Mutating a minibinder against Shigella sonnei MxiK

The target is the protein MxiK from Shigella sonnei.

Target sequence: MIRMDGIYKKYLSIIFDPAFYINRNRLNLPSELLENGVIRSEINNLIINKYDLNCDIEPLSGVTAMFVANWNLLPAVAYFIGSQESRLINHSEMVISYYGGKISKQGEAAIRSGFWHLIAWKENISVGIYERINLLFNPIALEGNYTPVERNLSRLNEGMQYAKRHFTGIQTSCL

Starting binder sequence: MTLEEETTRLIAEIAALEAAGKLMPRLAAAMRRFLESPPFQAEPPEDRRAYLDFLRDFIRRHR

The predicted pose of the binder on its target:
Amino acid sequence: MIRMDGIYKKYLSIIFDPAFYINRNRLNLPSELLENGVIRSEINNLIINKYDLNCDIEPLSGVTAMFVANWNLLPAVAYFIGSQESRLINHSEMVISYYGGKISKQGEAAIRSGFWHLIAWKENISVGIYERINLLFNPIALEGNYTPVERNLSRLNEGMQYAKRHFTGIQTSCL
Amino acid sequence: MTLEEETTRLIAEIAALEAAGKLMPRLAAAMRRFLESPPFQAEPPEDRRAYLDFLRDFIRRHR
Repeated sequence: MIRMDGIYKKYLSIIFDPAFYINRNRLNLPSELLENGVIRSEINNLIINKYDLNCDIEPLSGVTAMFVANWNLLPAVAYFIGSQESRLINHSEMVISYYGGKISKQGEAAIRSGFWHLIAWKENISVGIYERINLLFNPIALEGNYTPVERNLSRLNEGMQYAKRHFTGIQTSCL
Repeated sequence: MTLEEETTRLIAEIAALEAAGKLMPRLAAAMRRFLESPPFQAEPPEDRRAYLDFLRDFIRRHR
């Protein structure tokens, strides 16, 4: 069976190049600056220092690989997981949320709930990946008390499969 | 040039950039540890070349 080509390349990019995926509400920069390699490098240094990010590359394993393979989709995964109580997914709102746009209060609550389901995997994913998950999200959407949730692989896998079906091809844009 | 020689040369380039202040110490250390790590050394040659190419391209951006 052929491995997914480039998964380690993507892993290296997530660890060393967070400027490519950091939520625009965390770093308010014109996108033109990120096209300049020297400036992007300086921005990456600032992000790594600001968030005290671990840059070690641990061996890629099961659940870590799922997060890496679906990295840019994780906000949509969180939205889907958090929306399960309503059983109604607003696809337009999920797309707007993926690009960092303004969404409803209900959508923000769904993302927050889904985010907690993602970070419940802290002990099962590499430290560098865990530390970077929140960088994908608008910090305002994540404000609030932590609500402990149990890890649920079936729910995680379902969310990732749903996001893949609806956003195929978006992963390579790096936002 | 062999993959082992390419890897050693890249490690030296990383050290030179760190010494010149063009690559932050945390990144340089992490890149070196990865290139020296058993998981990297166990990868197939074509994958190792892809990782070297990625890191070399990434480091070039810091110039």

All structures and effects on binding described here are computed predictions, not laboratory measurements.

1. The starting binder is the first working design, and it has no reliable placement on the target from which to read contacts. F58W enlarges an aromatic side chain in its helix 4. Would the predicted complex be more or less stable? Result: About equally stable. The placement remains uncertain, and F58 stays.

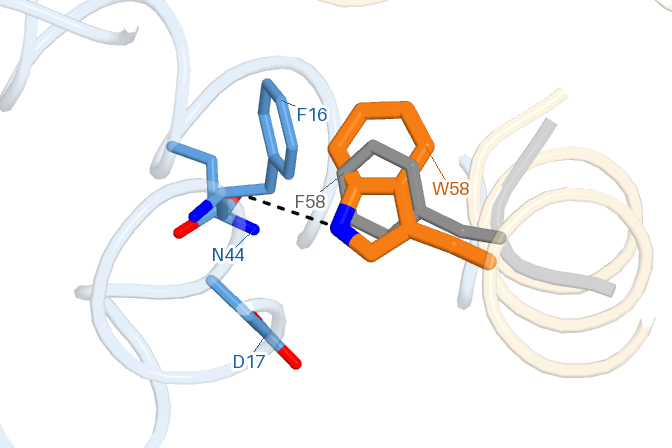
F58W, with the old side chain in gray, the new one in orange, and target F16, D17 and N44 in blue. Here and below, any dashes link polar atoms that lie close in one sampled model; the discussion ignores those that don't recur across predictions.

2. M24S puts a small polar residue in a binder loop, while F58L removes the ring from position 58. In what direction, if any, would they move predicted binding? Result: Neither way; it stays just as poor. The binder still has no clear site, and neither mutation is kept.

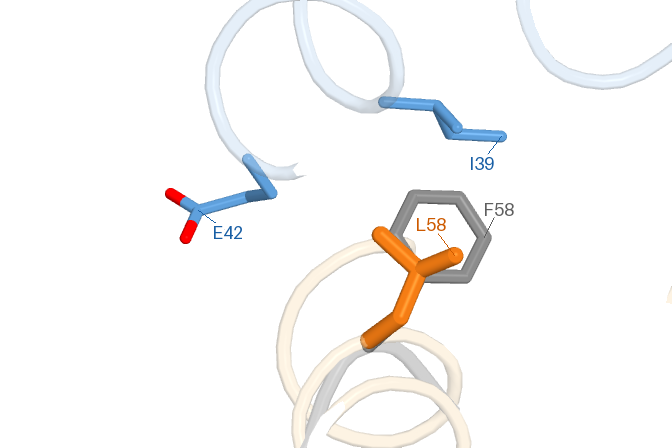
F58L near target I39 and E42, with the old binder laid onto the new pose.

3. F58I puts a branched aliphatic side chain at the same binder position. How does predicted binding hold up in this variant? Result: It remains equally weak. No dependable contacts emerge, so the working design keeps its phenylalanine.

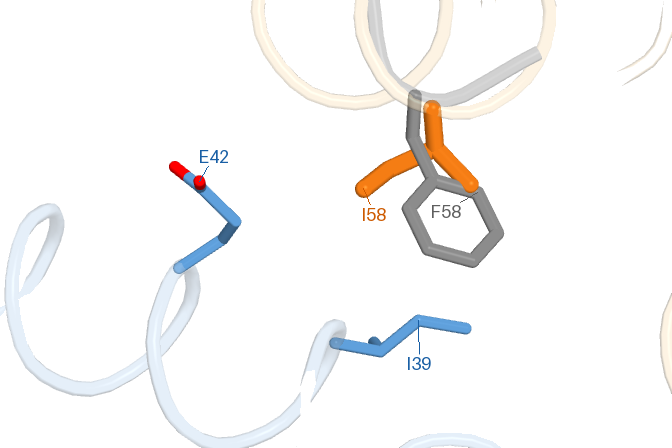
F58I near target I39 and E42, with the old binder superimposed on the new pose.

4. In binder helix 2, M31K replaces a hydrophobic residue with a positive one, and R33N removes a positive charge. Is the pair harmful or helpful to the modelled complex? Result: Neither. The design fares as poorly as before, with its docking unresolved, and is set aside.

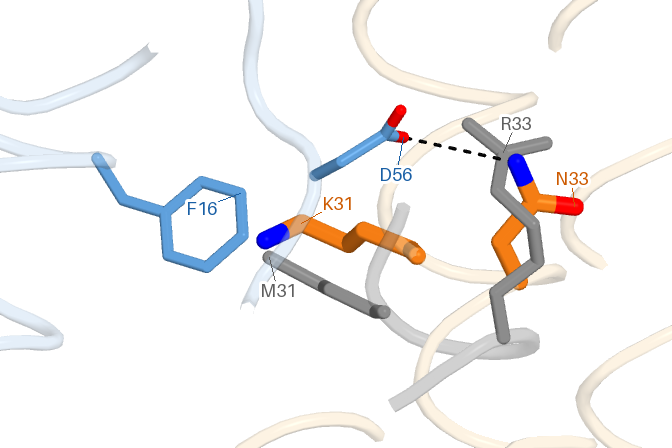
M31K and R33N with target F16 and D56.

5. R33E reverses a charge in binder helix 2, and H62P puts proline, a frequent helix breaker, at the end of helix 4. Would the predicted complex gain or lose stability? Result: Neither; it is just as poor. There is no trustworthy interface to interpret, and both mutations are dropped.

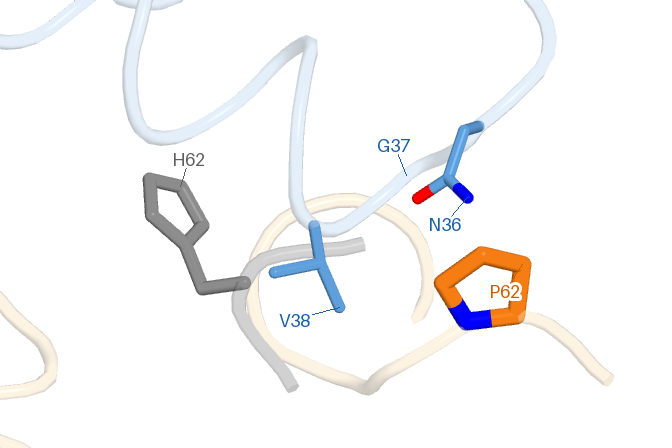
H62P near target N36, G37 and V38, with the old binder overlaid on the new pose.

6. L55W and H62Y place larger aromatic side chains on binder helix 4. Which way, if any, does predicted binding move? Result: It stays about level. The added bulk does not settle the binder on a site, and the working design is unchanged.

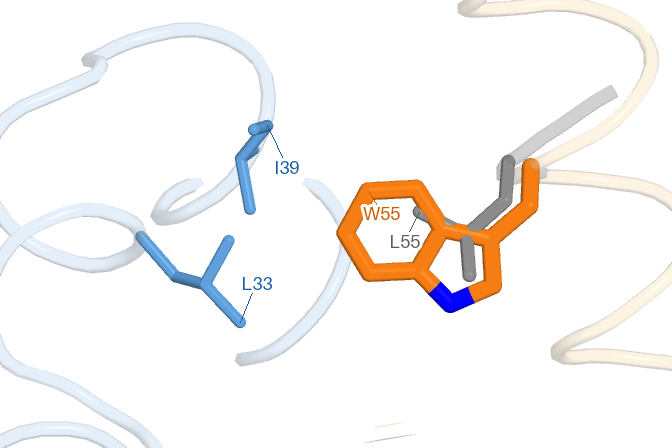
L55W near target L33 and I39, with the old binder laid onto the new pose.

7. M24L and E43D are conservative mutations in binder loops, one keeping a hydrophobic side chain and the other a negative charge. Is predicted binding preserved? Result: Yes, at the same poor level. The binder's position is still in doubt, and neither is carried forward.

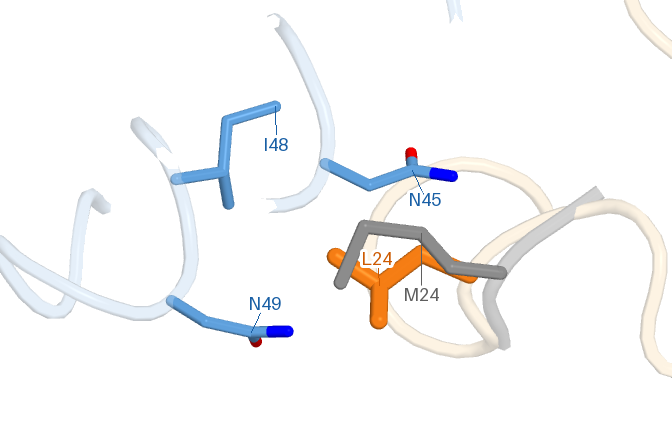
M24L with target N45, I48 and N49.

8. M24N replaces the binder's loop methionine with a shorter, polar amide. Is it harmful or helpful to the modelled complex? Result: Neither. The design is equally poor and again lacks a credible placement, so M24 stays.

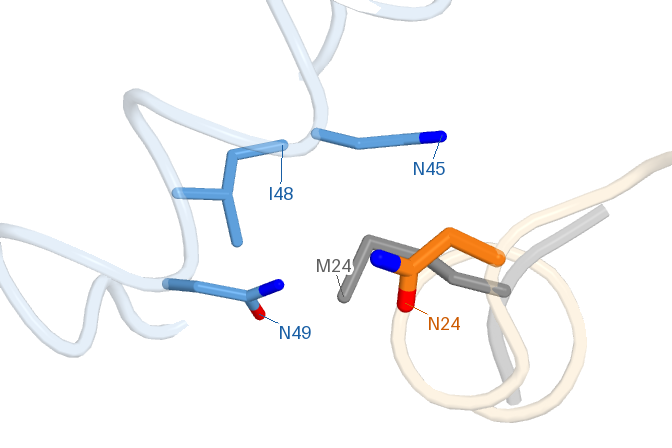
M24N with target N45, I48 and N49.

9. F34L and F54L trade aromatic rings for leucines in binder helices 2 and 4. With both in place, would the predicted complex be more or less stable? Result: No different, and still poor. Without reliable contacts, little can be inferred about either position, and the pair is dropped.

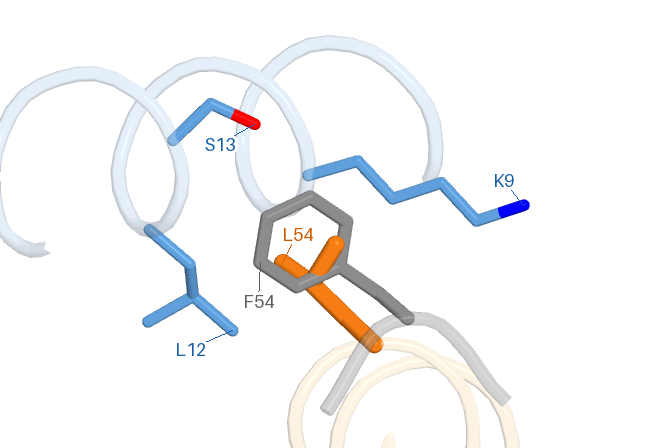
F54L with target K9, L12 and S13.

10. H62A trims the histidine at the end of binder helix 4, whose contacts are unknown, to a methyl group. In what direction, if any, does predicted binding move? Result: Upward. The binder now takes a defined position, with A62 just grazing target G37, V38 and S41. A small side chain that favors helices may let this end fit against the target. Proline and tyrosine bring no such gain, though each comes with a second mutation. H62A enters the working design.

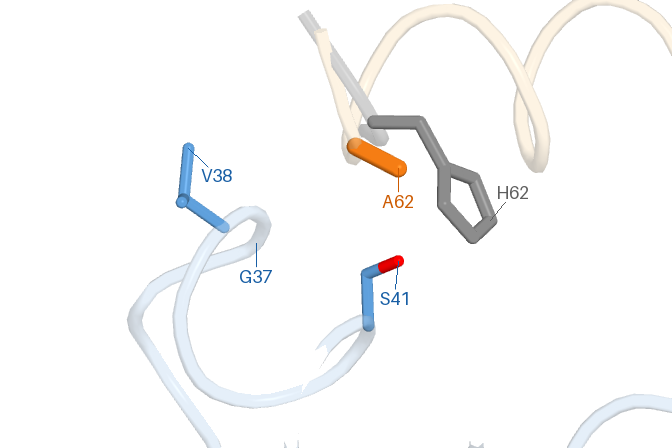
H62A with target G37, V38 and S41.

11. Binder F54, in helix 4, rests against target L12 and S13, and F54Y adds a hydroxyl to its ring. Is predicted binding preserved? Result: Preserved and greatly improved. Y54 keeps both contacts and also reaches target K9. Elsewhere, binder F34 leaves target Y8 and L12, and binder D47 is no longer close to the like charge of target D5. Tyrosine plausibly suits this partly polar patch by offering a ring to the leucine and a polar tip to its neighbors, and reduced repulsion may help too. F54Y is kept.

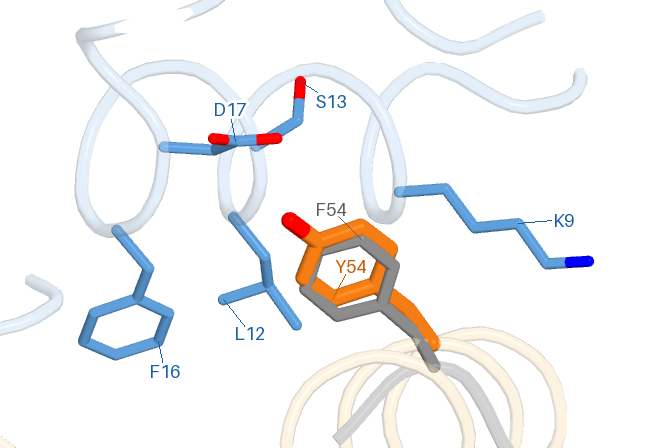
F54Y with target K9, L12, S13, F16 and D17.

12. In binder helix 4, Y51 lies against target Y8 and L12, and Y54 against target K9, L12 and S13. Is Y51I together with the reversal Y54F harmful or helpful to the modelled complex? Result: Probably harmful. I51 touches only target Y8, while F54 retains the tyrosine's partners. Binder F34 returns to target Y8 and L12, and binder E43 meets target M4. Design 11 points to the missing hydroxyl as the likely cause, but this pair cannot isolate it. The working design stands.

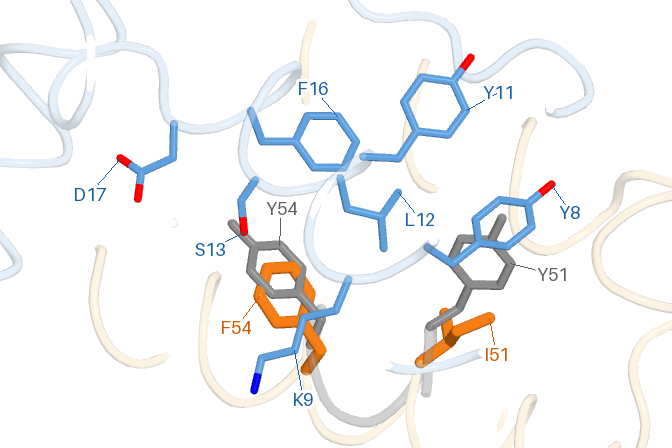
Y54F and Y51I with target residues including Y8, K9, L12 and S13.

13. Binder F34, in helix 2, contacts I57 in a target loop, and binder Y51 contacts target Y8 and L12. If F34L and Y51I go in together, is the predicted complex more or less stable? Result: More stable. L34 still meets target I57, I51 retains target Y8, and binder Y54 gains a hydrogen bond to target S13. Binder L55 loses touch with target L12, and binder R61 is no longer near the like charge of target R40. The smaller hydrophobic side chains may let the helices seat better, though neither mutation can take the credit alone. Both join the working design.

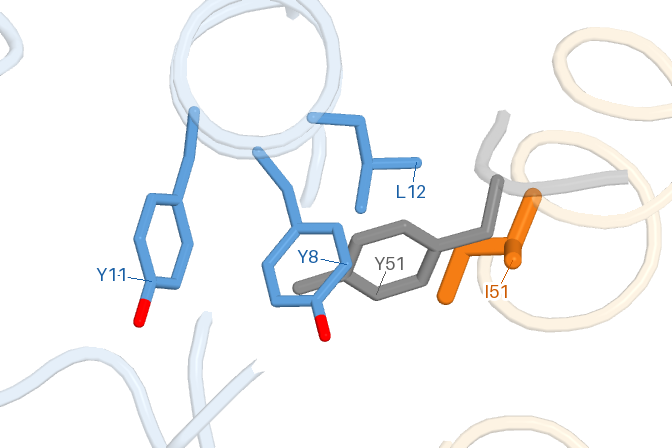
Y51I with target Y8, Y11 and L12.

14. Binder R33, in helix 2, forms a salt bridge with D56 in a target loop. Which way, if any, does the shorter, uncharged side chain of R33N move predicted binding? Result: It stays about level. N33 only brushes target D56. Binder A30, P39 and E43 gain contacts with target F16, I2 and M1, respectively, while binder I51 loses target Y8. The salt bridge seems either dispensable or offset by the new contacts. R33 stays.

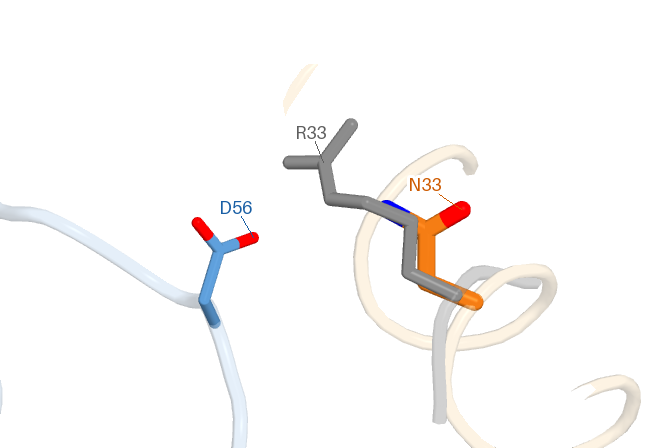
R33N with target D56.

15. Binder E46, in helix 4, makes no lasting contact with the target, and E46Q removes its charge. Is predicted binding preserved? Result: Yes, essentially. Q46 finds no steady partner either, which likely explains the tolerance. Binder P39 and E43 now touch target I2, with E43 hydrogen bonding to its backbone, but to no clear benefit. The mutation is not kept.

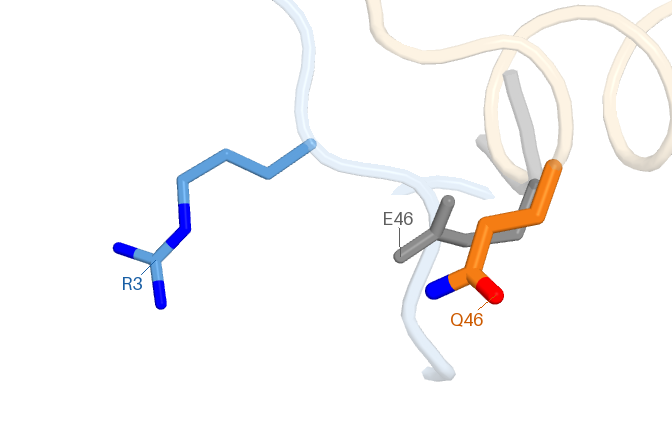
E46Q with target R3.

16. Binder A42, in helix 3, has no consistent target contact, whereas binder Y54 leans on target L12 and hydrogen bonds to S13. Are A42E and Y54F together harmful or helpful to the modelled complex? Result: Harmful. E42 gains no steady partner, and F54 keeps target L12 but cannot make the hydrogen bond. Binder P39 and E43 pick up target I2 as in design 15. A cost from the new charge is possible, but a preference for tyrosine at 54 also fits designs 11 and 12. Both mutations are dropped.

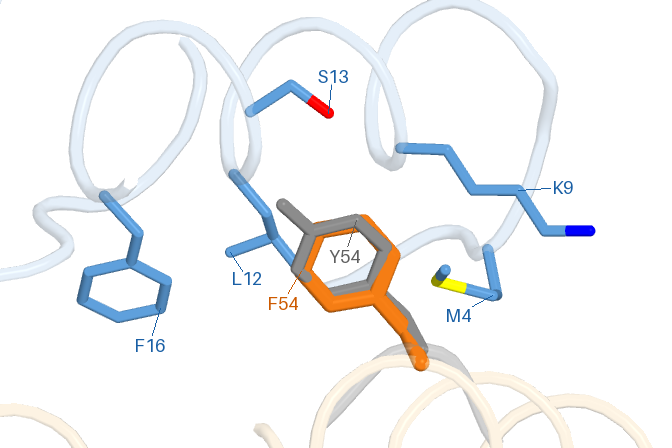
Y54F with target M4, K9, L12, S13 and F16.

17. Binder D47, early in helix 4, sits against target M4. If D47L makes it hydrophobic, is the predicted complex more or less stable? Result: About equally stable. L47 contacts target D5 and Y8 instead, binder A50 meets target D5, and binder I51 reaches target L12. Binder Y54 touches target S13 but loses the hydrogen bond to it. The gains and losses may cancel, and D47 stays.

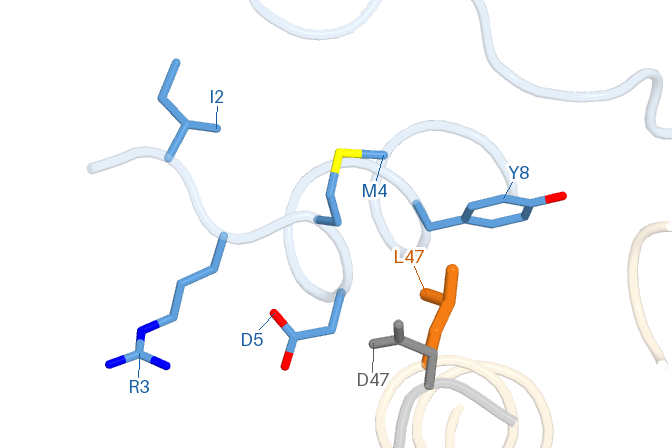
D47L with target I2, R3, M4, D5 and Y8.

18. R33Y puts an aromatic ring in place of the binder arginine that pairs with target D56. In what direction, if any, does predicted binding move? Result: Sharply downward. Y33 only skims target I57, and binder R26 loses its hydrogen bond to the backbone of target I48. Binder A30 gains target F16, while binder D47 and A50 reach target M1. Since asparagine gives up the salt bridge without clear cost, the likelier problem is a bulky, rigid ring disturbing how helix 2 sits. R33 is retained.

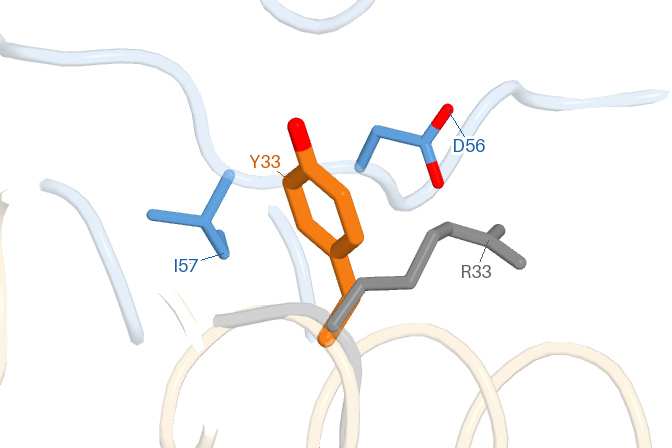
R33Y with target D56 and I57.

19. D47W replaces the binder aspartate beside target M4 with a large double ring. Is predicted binding preserved? Result: No, it is greatly reduced. W47 contacts target M4 and Y8, binder E43 touches and hydrogen bonds to target Y8, and binder A50 meets target D5. Binder Y54 loses its hydrogen bond to target S13, but that also happens with the tolerated D47L. The contacts alone do not explain the drop; tryptophan may simply be too large here. The mutation is dropped.

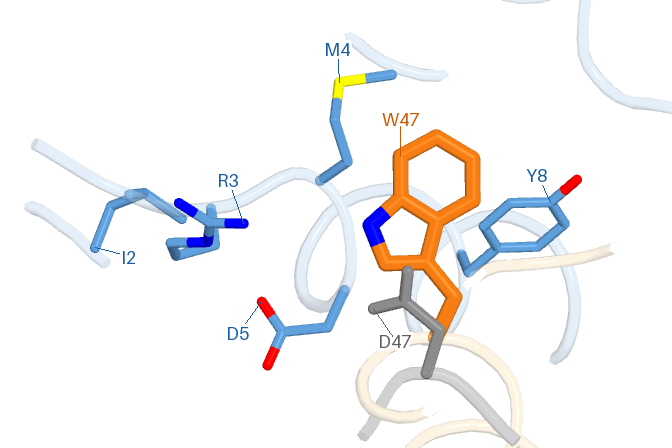
D47W with target I2, R3, M4, D5 and Y8.

The best of the series is design 13, which carries F34L, Y51I, F54Y and H62A. Its interface is confidently modelled, and it is predicted to bind far better than the starting binder.

Final binder sequence: MTLEEETTRLIAEIAALEAAGKLMPRLAAAMRRLLESPPFQAEPPEDRRAILDYLRDFIRRAR

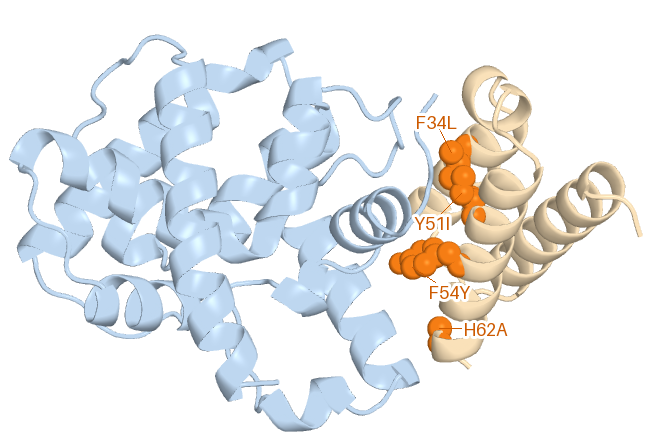
The final complex, with the target in pale blue, the binder in pale orange, and side chains that differ from the start as orange spheres.

The predictions favor a binder that covers target F16 with hydrophobic side chains, here L27 and M31 from helix 2 and L55 and F58 from helix 4. Next to this cluster, binder M24 rests on target N45 and I48, and binder L27 and A30 meet target C55. Binder R26 adds a salt bridge to target D52 and hydrogen bonds to the backbone of target I48 and L53. These roles are read from the final model, as none of these positions is varied in a reliably placed binder.

The clearest preferences are for tyrosine at binder position 54, against target L12 and S13, and for a small alanine at 62. Leucine at 34 and isoleucine at 51, facing target I57 and Y8, are favored as a pair over the aromatic residues they replace. The binder tolerates arginine or asparagine at 33, glutamate or glutamine at 46, and aspartate or leucine at 47. The predictions argue against removing the hydroxyl at 54, and strongly against tyrosine at 33 or tryptophan at 47, even though both bring new contacts.